# Side-chain swaps in an antibody Fv against a bacterial GIY-YIG protein

The target was a bacterial GIY-YIG domain-containing protein, possibly represented here by a single domain. The site spanned strands, helices and loops, mixing hydrophobic side chains with lysines and exposed backbone.

Target sequence: MYFTYILYSLINNQYYIGCTNNLNDRIKRHNSGKVRSTKSYKPWKLVYKEAYNTLSEARKRESQIKSWHKRATIEKLINGLIV

Starting Fv: VH: EVQLLESGGGLVQPGGSLRLSCAASGFTFSNYAMSWVRQAPGKGLEWVSTIINSGGNSYDAESVKGRFTISRDNSKNTLYLQMNSLRAEDTAVYYCAKDLGPVEDAGFEDVLDPWGQGTLVTVSS VL: QSALTQPRSVSGSPGQSVTISCTGTRSRNVGNVSVSWYQQHPGKAPKVIIYDFSKRPSGVPDRFSGSKSGNTASLTISGLQAEDEADYYCSASEVKALLFGGGTKVTVL

A model of the two together, with the target as the first chain:
Amino acid sequence: MYFTYILYSLINNQYYIGCTNNLNDRIKRHNSGKVRSTKSYKPWKLVYKEAYNTLSEARKRESQIKSWHKRATIEKLINGLIV
Amino acid sequence: EVQLLESGGGLVQPGGSLRLSCAASGFTFSNYAMSWVRQAPGKGLEWVSTIINSGGNSYDAESVKGRFTISRDNSKNTLYLQMNSLRAEDTAVYYCAKDLGPVEDAGFEDVLDPWGQGTLVTVSS
Amino acid sequence: QSALTQPRSVSGSPGQSVTISCTGTRSRNVGNVSVSWYQQHPGKAPKVIIYDFSKRPSGVPDRFSGSKSGNTASLTISGLQAEDEADYYCSASEVKALLFGGGTKVTVL
């Protein structure tokens, strides 16, 4: 099982989008400072997840969400207003 | 044994102020986010406010935003709720709760465990 | 004005199973957020019994189980016992908030 996920920084209110085959381990790595791009703004809260059968599907969704480049669109997704 | 002990509740008139305290023991207080949740008599649970482990940021329910301020003193293992401009609808038992969600080593989820036994705030003229 | 809808009450006889639903709104789909369940006996503080839809904290009996389907999370109490009579609340984690359902009273007949 693979996940596309969104984290929210509890320090600076930024979103981070990623994918993984082990969601709990990955979030632990973000919050222990083991991920270069997120360590400066820990702690992070998981605010959205989607499950996929393959890594390819999860990465495609991750890229799609990243391509929006808009906080408001990410927030609509999180709130269930868009797909 | 984790213990959370609320205090500072009482009877207050509308427009008044109270400061609630929650004394924490049995865990490393500075590692965890903390929340206040209230329950009006005979009603359900309503989340009030959450503060992150460092105290550097917090989030308030819309119903209390601008009137209530959550804070913490990690050197005293104490969580606070400053309540201003109190209204009759703020009458409730106020619980403090430890967020089991992650410190630096785990995923962050809003799971509240344990809760204190609560302190009653009555806003009445 | 809870964003999470629960039935007001459910009842069952000892040994039976009861299921409590927690349904999000059209604008709040619970299937993509963390959902937890809390038990509250009269005069007592709530206690978490299920988190992240189906996980049980240490010390919670396995007759408590949780699941999700679409916009609905469910708590099932199998082998119903007298001490299970309590109020039950679901909660959903949000970006800047924690939401509670309106609560469900479980009565053991």
């Amino acid at each position: 099982m693979y996940f596309t996920y969104i984290l929210y920084s509890l320090i600076n209110n930024q979103y981070y989008i990623g994918c993984t085959n082990n969601l709990n381990d990955r979030i632990k790595r973000h919050n222990s400072g083991k991920v270069r791009s997120t360590k400066s703004y820990k702690p992070w809260k998981l605010v959205y997840k989607e499950a996929y059968n393959t890594l390819s599907e999860a990465r495609k969704r991750e890229s799609q969400i990243k391509s929006w480049h808009k906080r408001a669109t990410i927030e609509k997704l999180i709130n269930g207003l868009i797909v | 044994e984790v213990q959370l002990l609320e205090s500072g509740g009482g009877l207050v008139q509308p427009g008044g102020s109270l400061r609630l305290s929650c004394a924490a023991s049995g865990f490393t207080f500075s590692n965890y986010a903390m929340s206040w949740v209230r329950q009006a008599p005979g009603k359900g649970l309503e989340w009030v406010s959450t503060i992150i482990n460092s105290g550097g940021n917090s989030y308030d329910a819309e119903s209390v935003k601008g009137r209530f301020t959550i804070s913490r003193d990690n050197s005293k293992n104490t969580l606070y709720l400053q309540m201003n401009s109190l209204r009759a609808e703020d009458t409730a038992v106020y619980y403090c709760a430890k967020d089991l969600g992650p410190v630096e080593d785990a995923g962050f989820e809003d799971v509240l465990d344990p809760w204190g036994q609560g302190t009653l705030v009555t806003v009445s003229s | 004005q809870s964003a999470l809808t629960q039935p007001r009450s459910v009842s069952g006889s000892p040994g039976q199973s009861v299921t409590i639903s927690c349904t999000g709104t059209r604008s709040r789909n619970v299937g993509n957020v963390s959902v937890s369940w809390y038990q509250q006996h009269p005069g007592k503080a709530p206690k978490v019994i299920i988190y992240d839809f189906s996980k049980r904290p240490s010390g919670v009996p396995d007759r408590f189980s949780g699941s999700k389907s679409g916009n609905t999370a469910s708590l099932t109490i199998s082998g119903l016992q007298a001490e299970d009579e309590a109020d039950y609340y679901c909660s959903a984690s949000e970006v800047k908030a924690l939401l509670f359902g309106g609560g469900t009273k479980v009565t053991v007949l």

Nothing here was measured: all structures and outcomes were computed. Numbering runs sequentially along each chain. Binder residues are labelled VH or VL, and unlabelled residues belong to the target. Each step modified the working design, meaning the best so far, and was compared with it.

## Step 1: VH N53D

VH N53, in CDR-H2, only grazed P43. As far as predicted binding goes, the swap to aspartate was neutral and was not kept. The new residue also grazed P43, suggesting that its charge had little to engage.

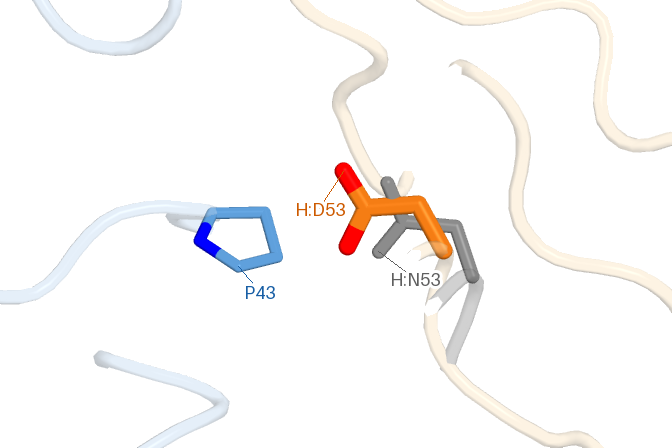
VH N53D beside P43, with the old side chain gray, the new one orange and target residues blue. Here and below, any dashes link polar atoms that lie close in one sampled model; only those that persist from model to model count as bonds in the text.

## Step 2: VH I52V, VH F108Q and VL S93E

VH I52 packed on L10, VH F108 in CDR-H3 brushed I27, N31 and W44 to L46, and VL S93 in CDR-L3 grazed K45. The predicted outcome was a large loss of binding. No reliable pose emerged, so the loss could not be traced to any one swap.

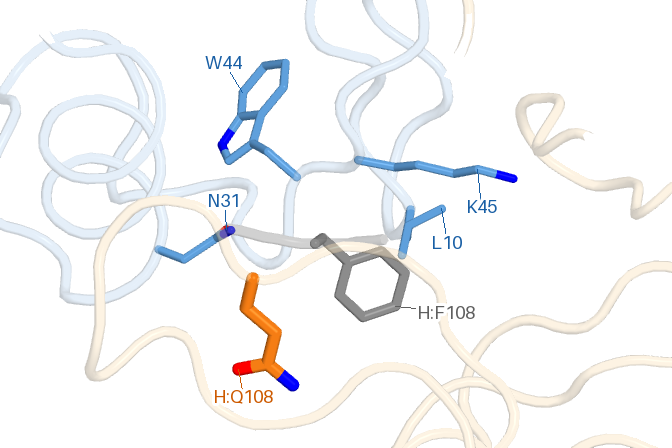
VH F108Q, overlaid on the earlier pose, with L10, N31, W44 and K45.

## Step 3: VH V103N, VL R26N and VL K96V

VH V103 had no stable contact, VL R26 grazed G80, and VL K96 packed on Y8 near the like-charged R71. Predicted affinity was essentially unaltered, and the working design stayed. VL V96 still packed on Y8, and VH P102 gained packing on W44 and K45, but VL N32 lost its hydrogen bonds to K49. Gains and losses may have cancelled.

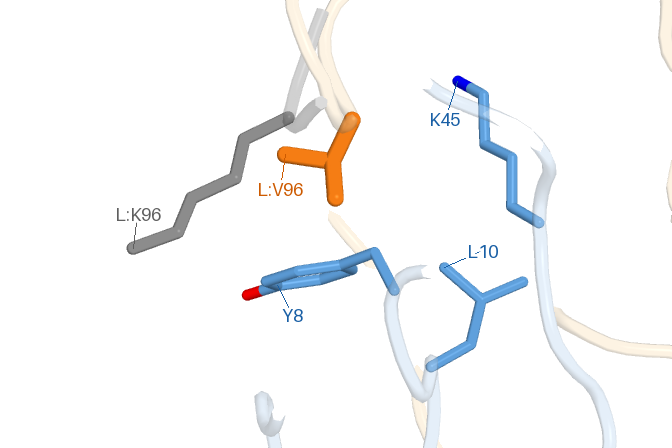
VL K96V with Y8, L10 and K45.

## Step 4: VH Y59V, VH P102V and VH F108L

VH Y59 packed on L10 and hydrogen-bonded to its backbone, whereas VH P102 and VH F108 touched the target only lightly. The variant was predicted to perform worse than the working design. Its pose was uncertain, but valine cannot supply tyrosine's hydroxyl, which may have contributed.

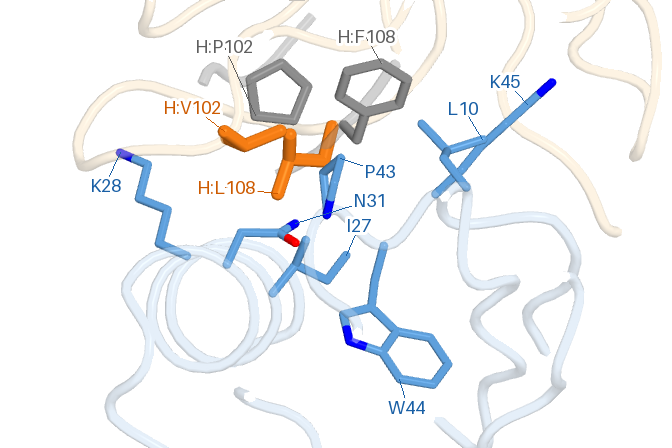
VH F108L and VH P102V with L10, N31, W44 and K45.

## Step 5: VL S93D and VL E94Y

VL S93 grazed K45, and VL E94 made a backbone hydrogen bond to it. With these swaps, the Fv was predicted to grip the target far worse. The model settled on no dependable pose, leaving the cause unresolved.

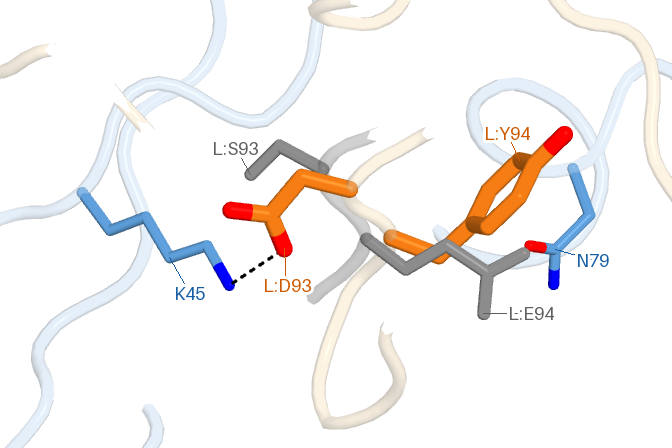
VL E94Y and VL S93D with K45 and N79.

## Step 6: VH F108G

The ring of VH F108 brushed several residues, including W44 and L46, without packing firmly. Predicted binding improved after the swap, which entered the working design. VH G108 formed a backbone-to-backbone hydrogen bond with L46, and VH E109 packed on the same residue. Glycine's small size and flexibility probably let the loop approach the strand, which the earlier glutamine and leucine may not have allowed.

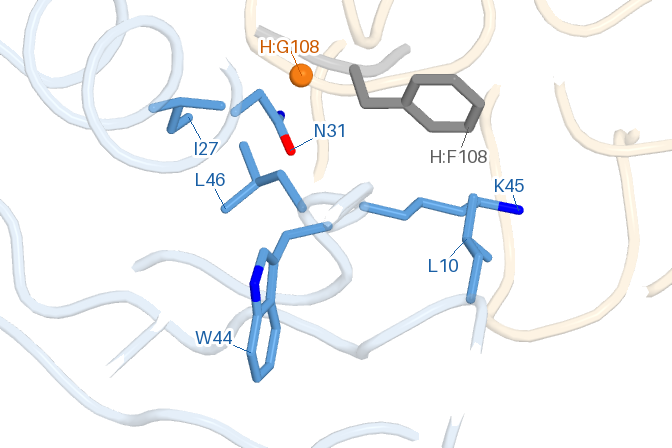
VH F108G with N31, W44, K45 and L46.

## Step 7: VL G31L, VL V95I and VL K96R

VL G31 grazed K49. VL V95 packed on Y8 and V47 and made a backbone hydrogen bond to K45, while VL K96 now only brushed Y8, N13 and K45. For predicted binding, the set was strongly beneficial, and all three swaps were carried forward.

VL I95 kept valine's contacts and also reached I78, plausibly filling the hydrophobic patch better. VL R96 packed on and hydrogen-bonded to Y8, despite lying near R71. VL L31 made no stable contact, but VL S27 and VL R28 gained hydrogen bonds to the backbone of N79 and G80, respectively. The salt bridge from VL D52 to K49 was among the contacts lost. No swap could be credited alone.

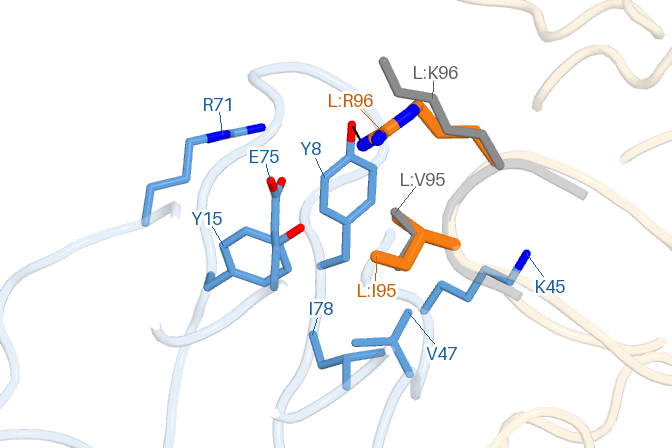
VL V95I and VL K96R with Y8, V47, R71, E75 and I78.

## Step 8: VL S93E

VL S93 still only grazed K45. The computed outcome was a loss of binding. Yet glutamate packed on K45 and formed a salt bridge with it, while VH P102 lost its packing on L10. The contacts did not fully explain the result; perhaps the ion pair failed to repay the cost of fitting a charged side chain here.

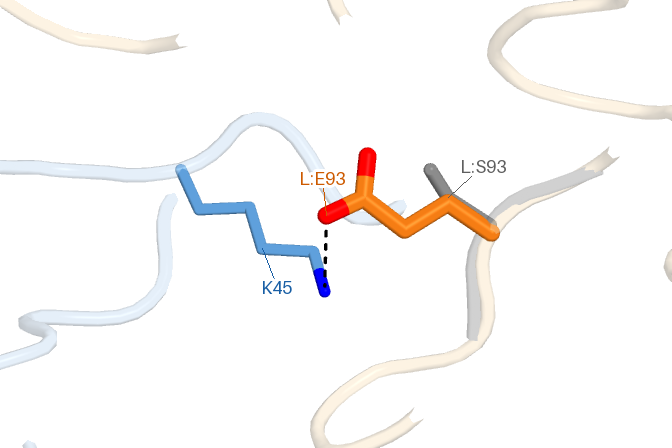
VL S93E beside K45.

## Step 9: VH Y59N, VL S93D and VL R96S

VH Y59 held L10, VL S93 grazed K45, and VL R96 engaged Y8. Predicted affinity was severely compromised. VL D93 packed on K45, but neither VH N59 nor VL S96 kept a stable contact. These shorter side chains probably could not reach their partners, although the acid may also have contributed.

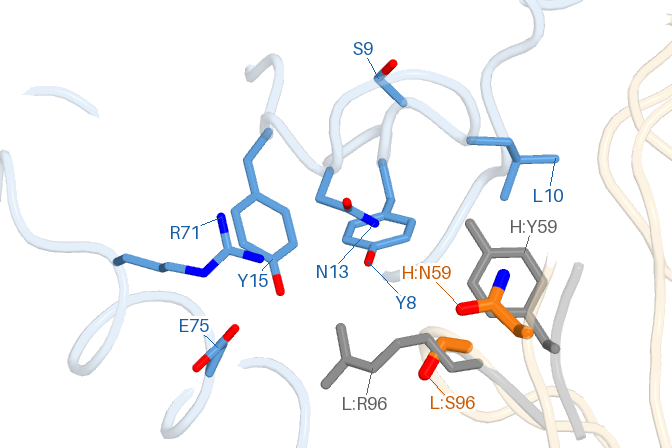
VL R96S and VH Y59N with Y8, L10, N13 and R71.

## Step 10: VH Y59L and VH P102D

Both original residues packed on L10, and VH Y59 also bonded to its backbone. The variant was predicted to perform far worse than the working design. VH L59 merely grazed L10, and VH D102 made no lasting contact. Leucine lacks the hydroxyl and aspartate is ill suited to a nonpolar neighbour, so either could have been responsible.

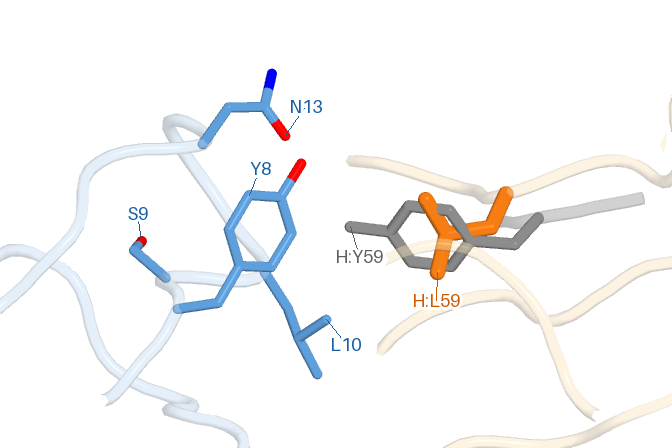
VH Y59L with Y8, S9, L10 and N13.

## Step 11: VH A106S

VH A106 brushed I27 and K28. With serine, the modelled grip was about the same, and the swap was not kept. VH S106 only grazed K28, its hydroxyl apparently finding no partner.

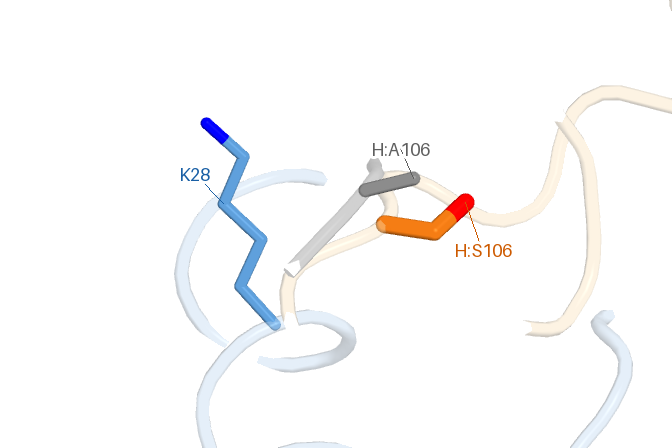
VH A106S beside K28.

## Step 12: VH S54G, VL R28K and VL N32L

VH S54 grazed I11. In CDR-L1, VL R28 packed on G80 and hydrogen-bonded to the backbone of G80 and I82, while VL N32 packed on Y48 and bonded to the backbone of K49. Predicted binding deteriorated sharply. VL K28 kept only the packing, VL L32 just brushed K49, and VL S27 lost its bond to N79. Positive charge alone seemed a poor substitute for arginine's hydrogen bonding, though that swap was not isolated.

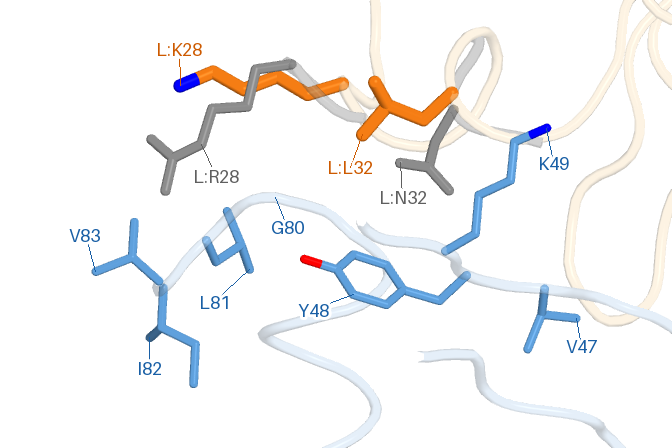
VL R28K and VL N32L with Y48, K49, G80 and I82.

## Step 13: VH N53Y and VL N32G

VH N53 grazed P43, and VL N32 engaged Y48 and K49. For predicted binding, the pair was strongly detrimental. VH Y53 packed on P43 and bonded to the backbone of K42, but VL G32 had no stable contact and VL R28 lost its hold on G80 and I82. Disruption of CDR-L1 probably outweighed the new contacts.

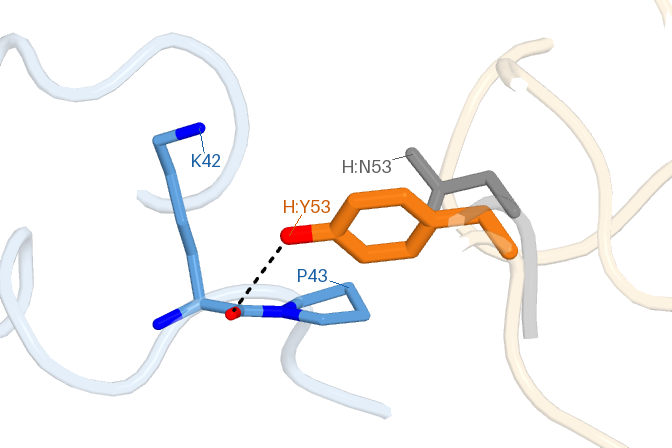
VH N53Y with K42 and P43.

## Step 14: VH D105E, VL N29Y and VL V33D

VH D105 grazed K28. VL N29 bonded to the backbone of L77 and I78 and packed on G80, while VL V33 packed on L46, V47 and Y48. The predicted outcome was a large loss of binding. No trustworthy pose resulted, but a bulky ring replacing a small amide, or a charge against hydrophobic residues, could account for it.

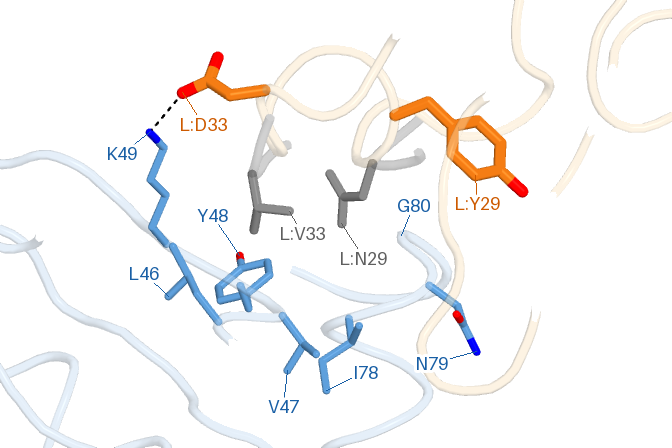
VL V33D and VL N29Y with L46, V47, Y48, I78 and G80.

## Step 15: VL F53Y

VL F53, in CDR-L2, grazed K49. Predicted affinity was essentially unaltered, and phenylalanine was retained. Tyrosine made the same light contact, as might be expected at the interface's edge, while VL V33 traded packing on Y48 for a backbone hydrogen bond to K49.

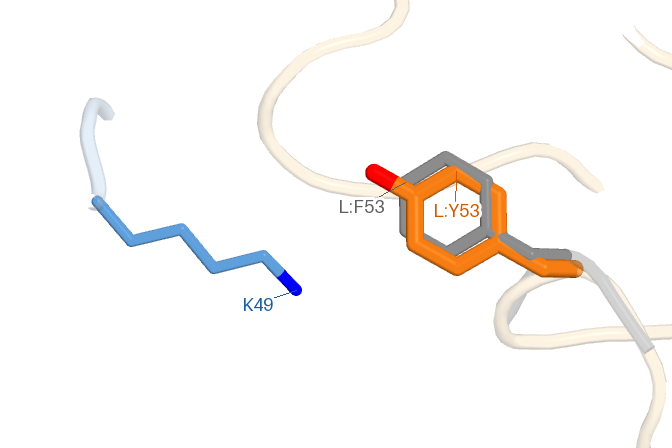
VL F53Y beside K49.

## Step 16: VH D110N, VL S27G and VL R28V

VH D110 formed a salt bridge with K45, while VL S27 and VL R28 bonded to the backbone of N79, G80 and I82. The variant was predicted to perform far worse than the working design. VH N110 kept a hydrogen bond to K45, but both VL replacements lost their bonds, as did neighbouring VL N29. New bonds to K49 apparently could not offset the lost ion pair and the loosened hold on the target's C-terminal segment.

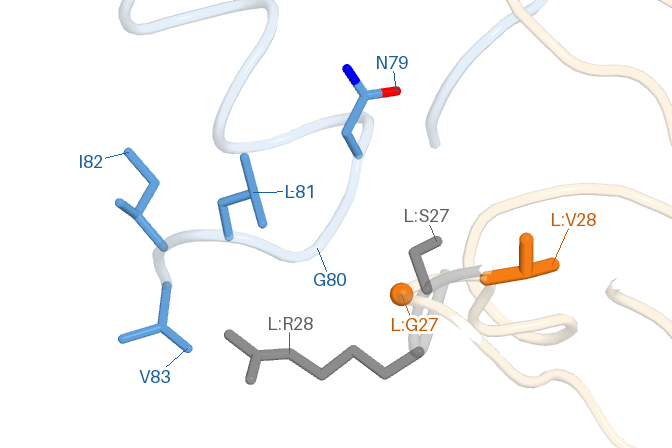
VL R28V and VL S27G with N79, G80 and I82.

## Step 17: VH E104N

VH E104 brushed K28, N31 and S32. With asparagine, the predicted grip was about the same, and the swap was not kept. VH N104 grazed only K28, and VH P102 lost its packing on L10. The acid seemed to contribute little.

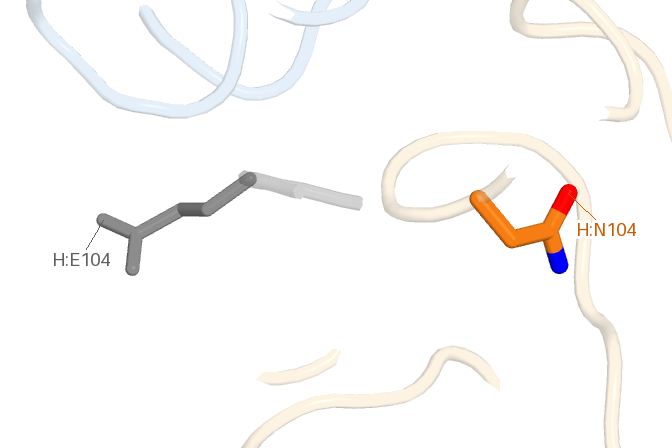
VH E104N, with the earlier binder overlaid on the new pose and no target residue near enough to draw.

## Step 18: VH P102F and VH E109Q

VH P102 packed on L10, and VH E109 had no stable contact. Predicted binding improved, and both swaps were kept. VH F102 packed on L10, P43 and K45, while VH Q109 hydrogen-bonded to the backbone of L46. The ring probably covered more nonpolar surface, and an amide can donate a hydrogen bond where a carboxylate cannot, but their contributions were not separated.

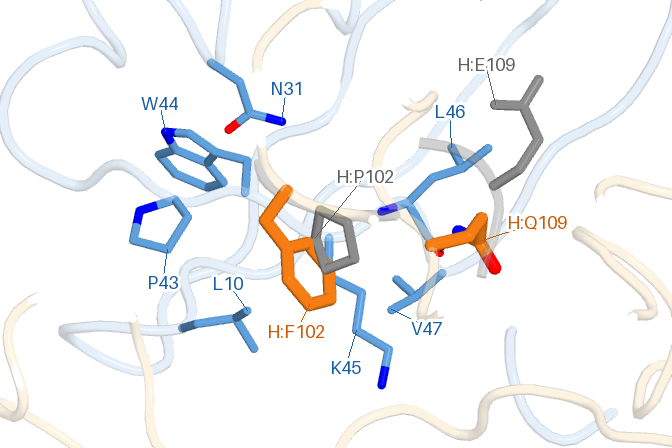
VH P102F and VH E109Q with L10, P43, K45 and L46.

## The resulting design

The best design combined VH P102F, F108G and E109Q with VL G31L, V95I and K96R. It was predicted to bind far better than the starting Fv, with a confidently modelled interface.

Final Fv: VH: EVQLLESGGGLVQPGGSLRLSCAASGFTFSNYAMSWVRQAPGKGLEWVSTIINSGGNSYDAESVKGRFTISRDNSKNTLYLQMNSLRAEDTAVYYCAKDLGFVEDAGGQDVLDPWGQGTLVTVSS VL: QSALTQPRSVSGSPGQSVTISCTGTRSRNVLNVSVSWYQQHPGKAPKVIIYDFSKRPSGVPDRFSGSKSGNTASLTISGLQAEDEADYYCSASEIRALLFGGGTKVTVL

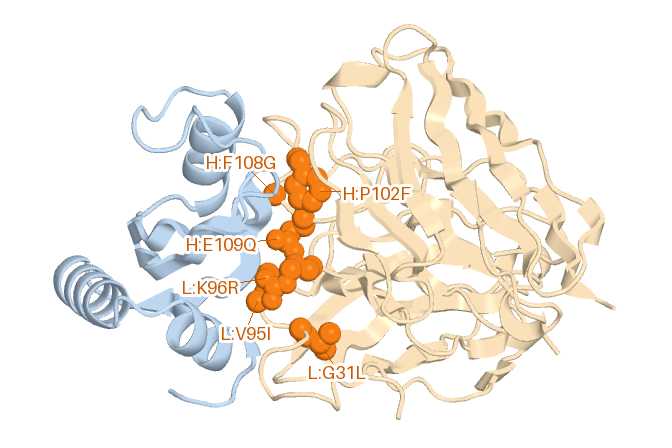
The final complex, with the target pale blue, the binder pale orange and side chains that differ from the start as orange spheres.

## What the target wants from a binder

The predictions favored nonpolar packing combined with hydrogen bonds to exposed target backbone, although many preferences rested on grouped swaps. Around L10, they favored isoleucine at VH 52, asparagine at VH 57, tyrosine at VH 59 and an aromatic ring at VH 102. Along K45 and L46, they favored glycine at VH 108, an amide at VH 109 and an acid at VH 110.

The patch formed by Y8, V47 and I78 suited isoleucine at VL 95. Beside it, arginine at VL 96 engaged Y8 and, in the final model, formed a salt bridge with E75. The backbone from L77 to I82 was held by serine, arginine and asparagine at VL 27 to 29, and L46 to K49 by asparagine at VL 32 and valine at VL 33.

The predictions argued against acids at VL 93, despite the nearby lysine, against replacing VH Y59, and against stripping CDR-L1 of its hydrogen-bonding side chains. Conservative swaps at VH 53, VH 104, VH 106 and VL 53 made little predicted difference.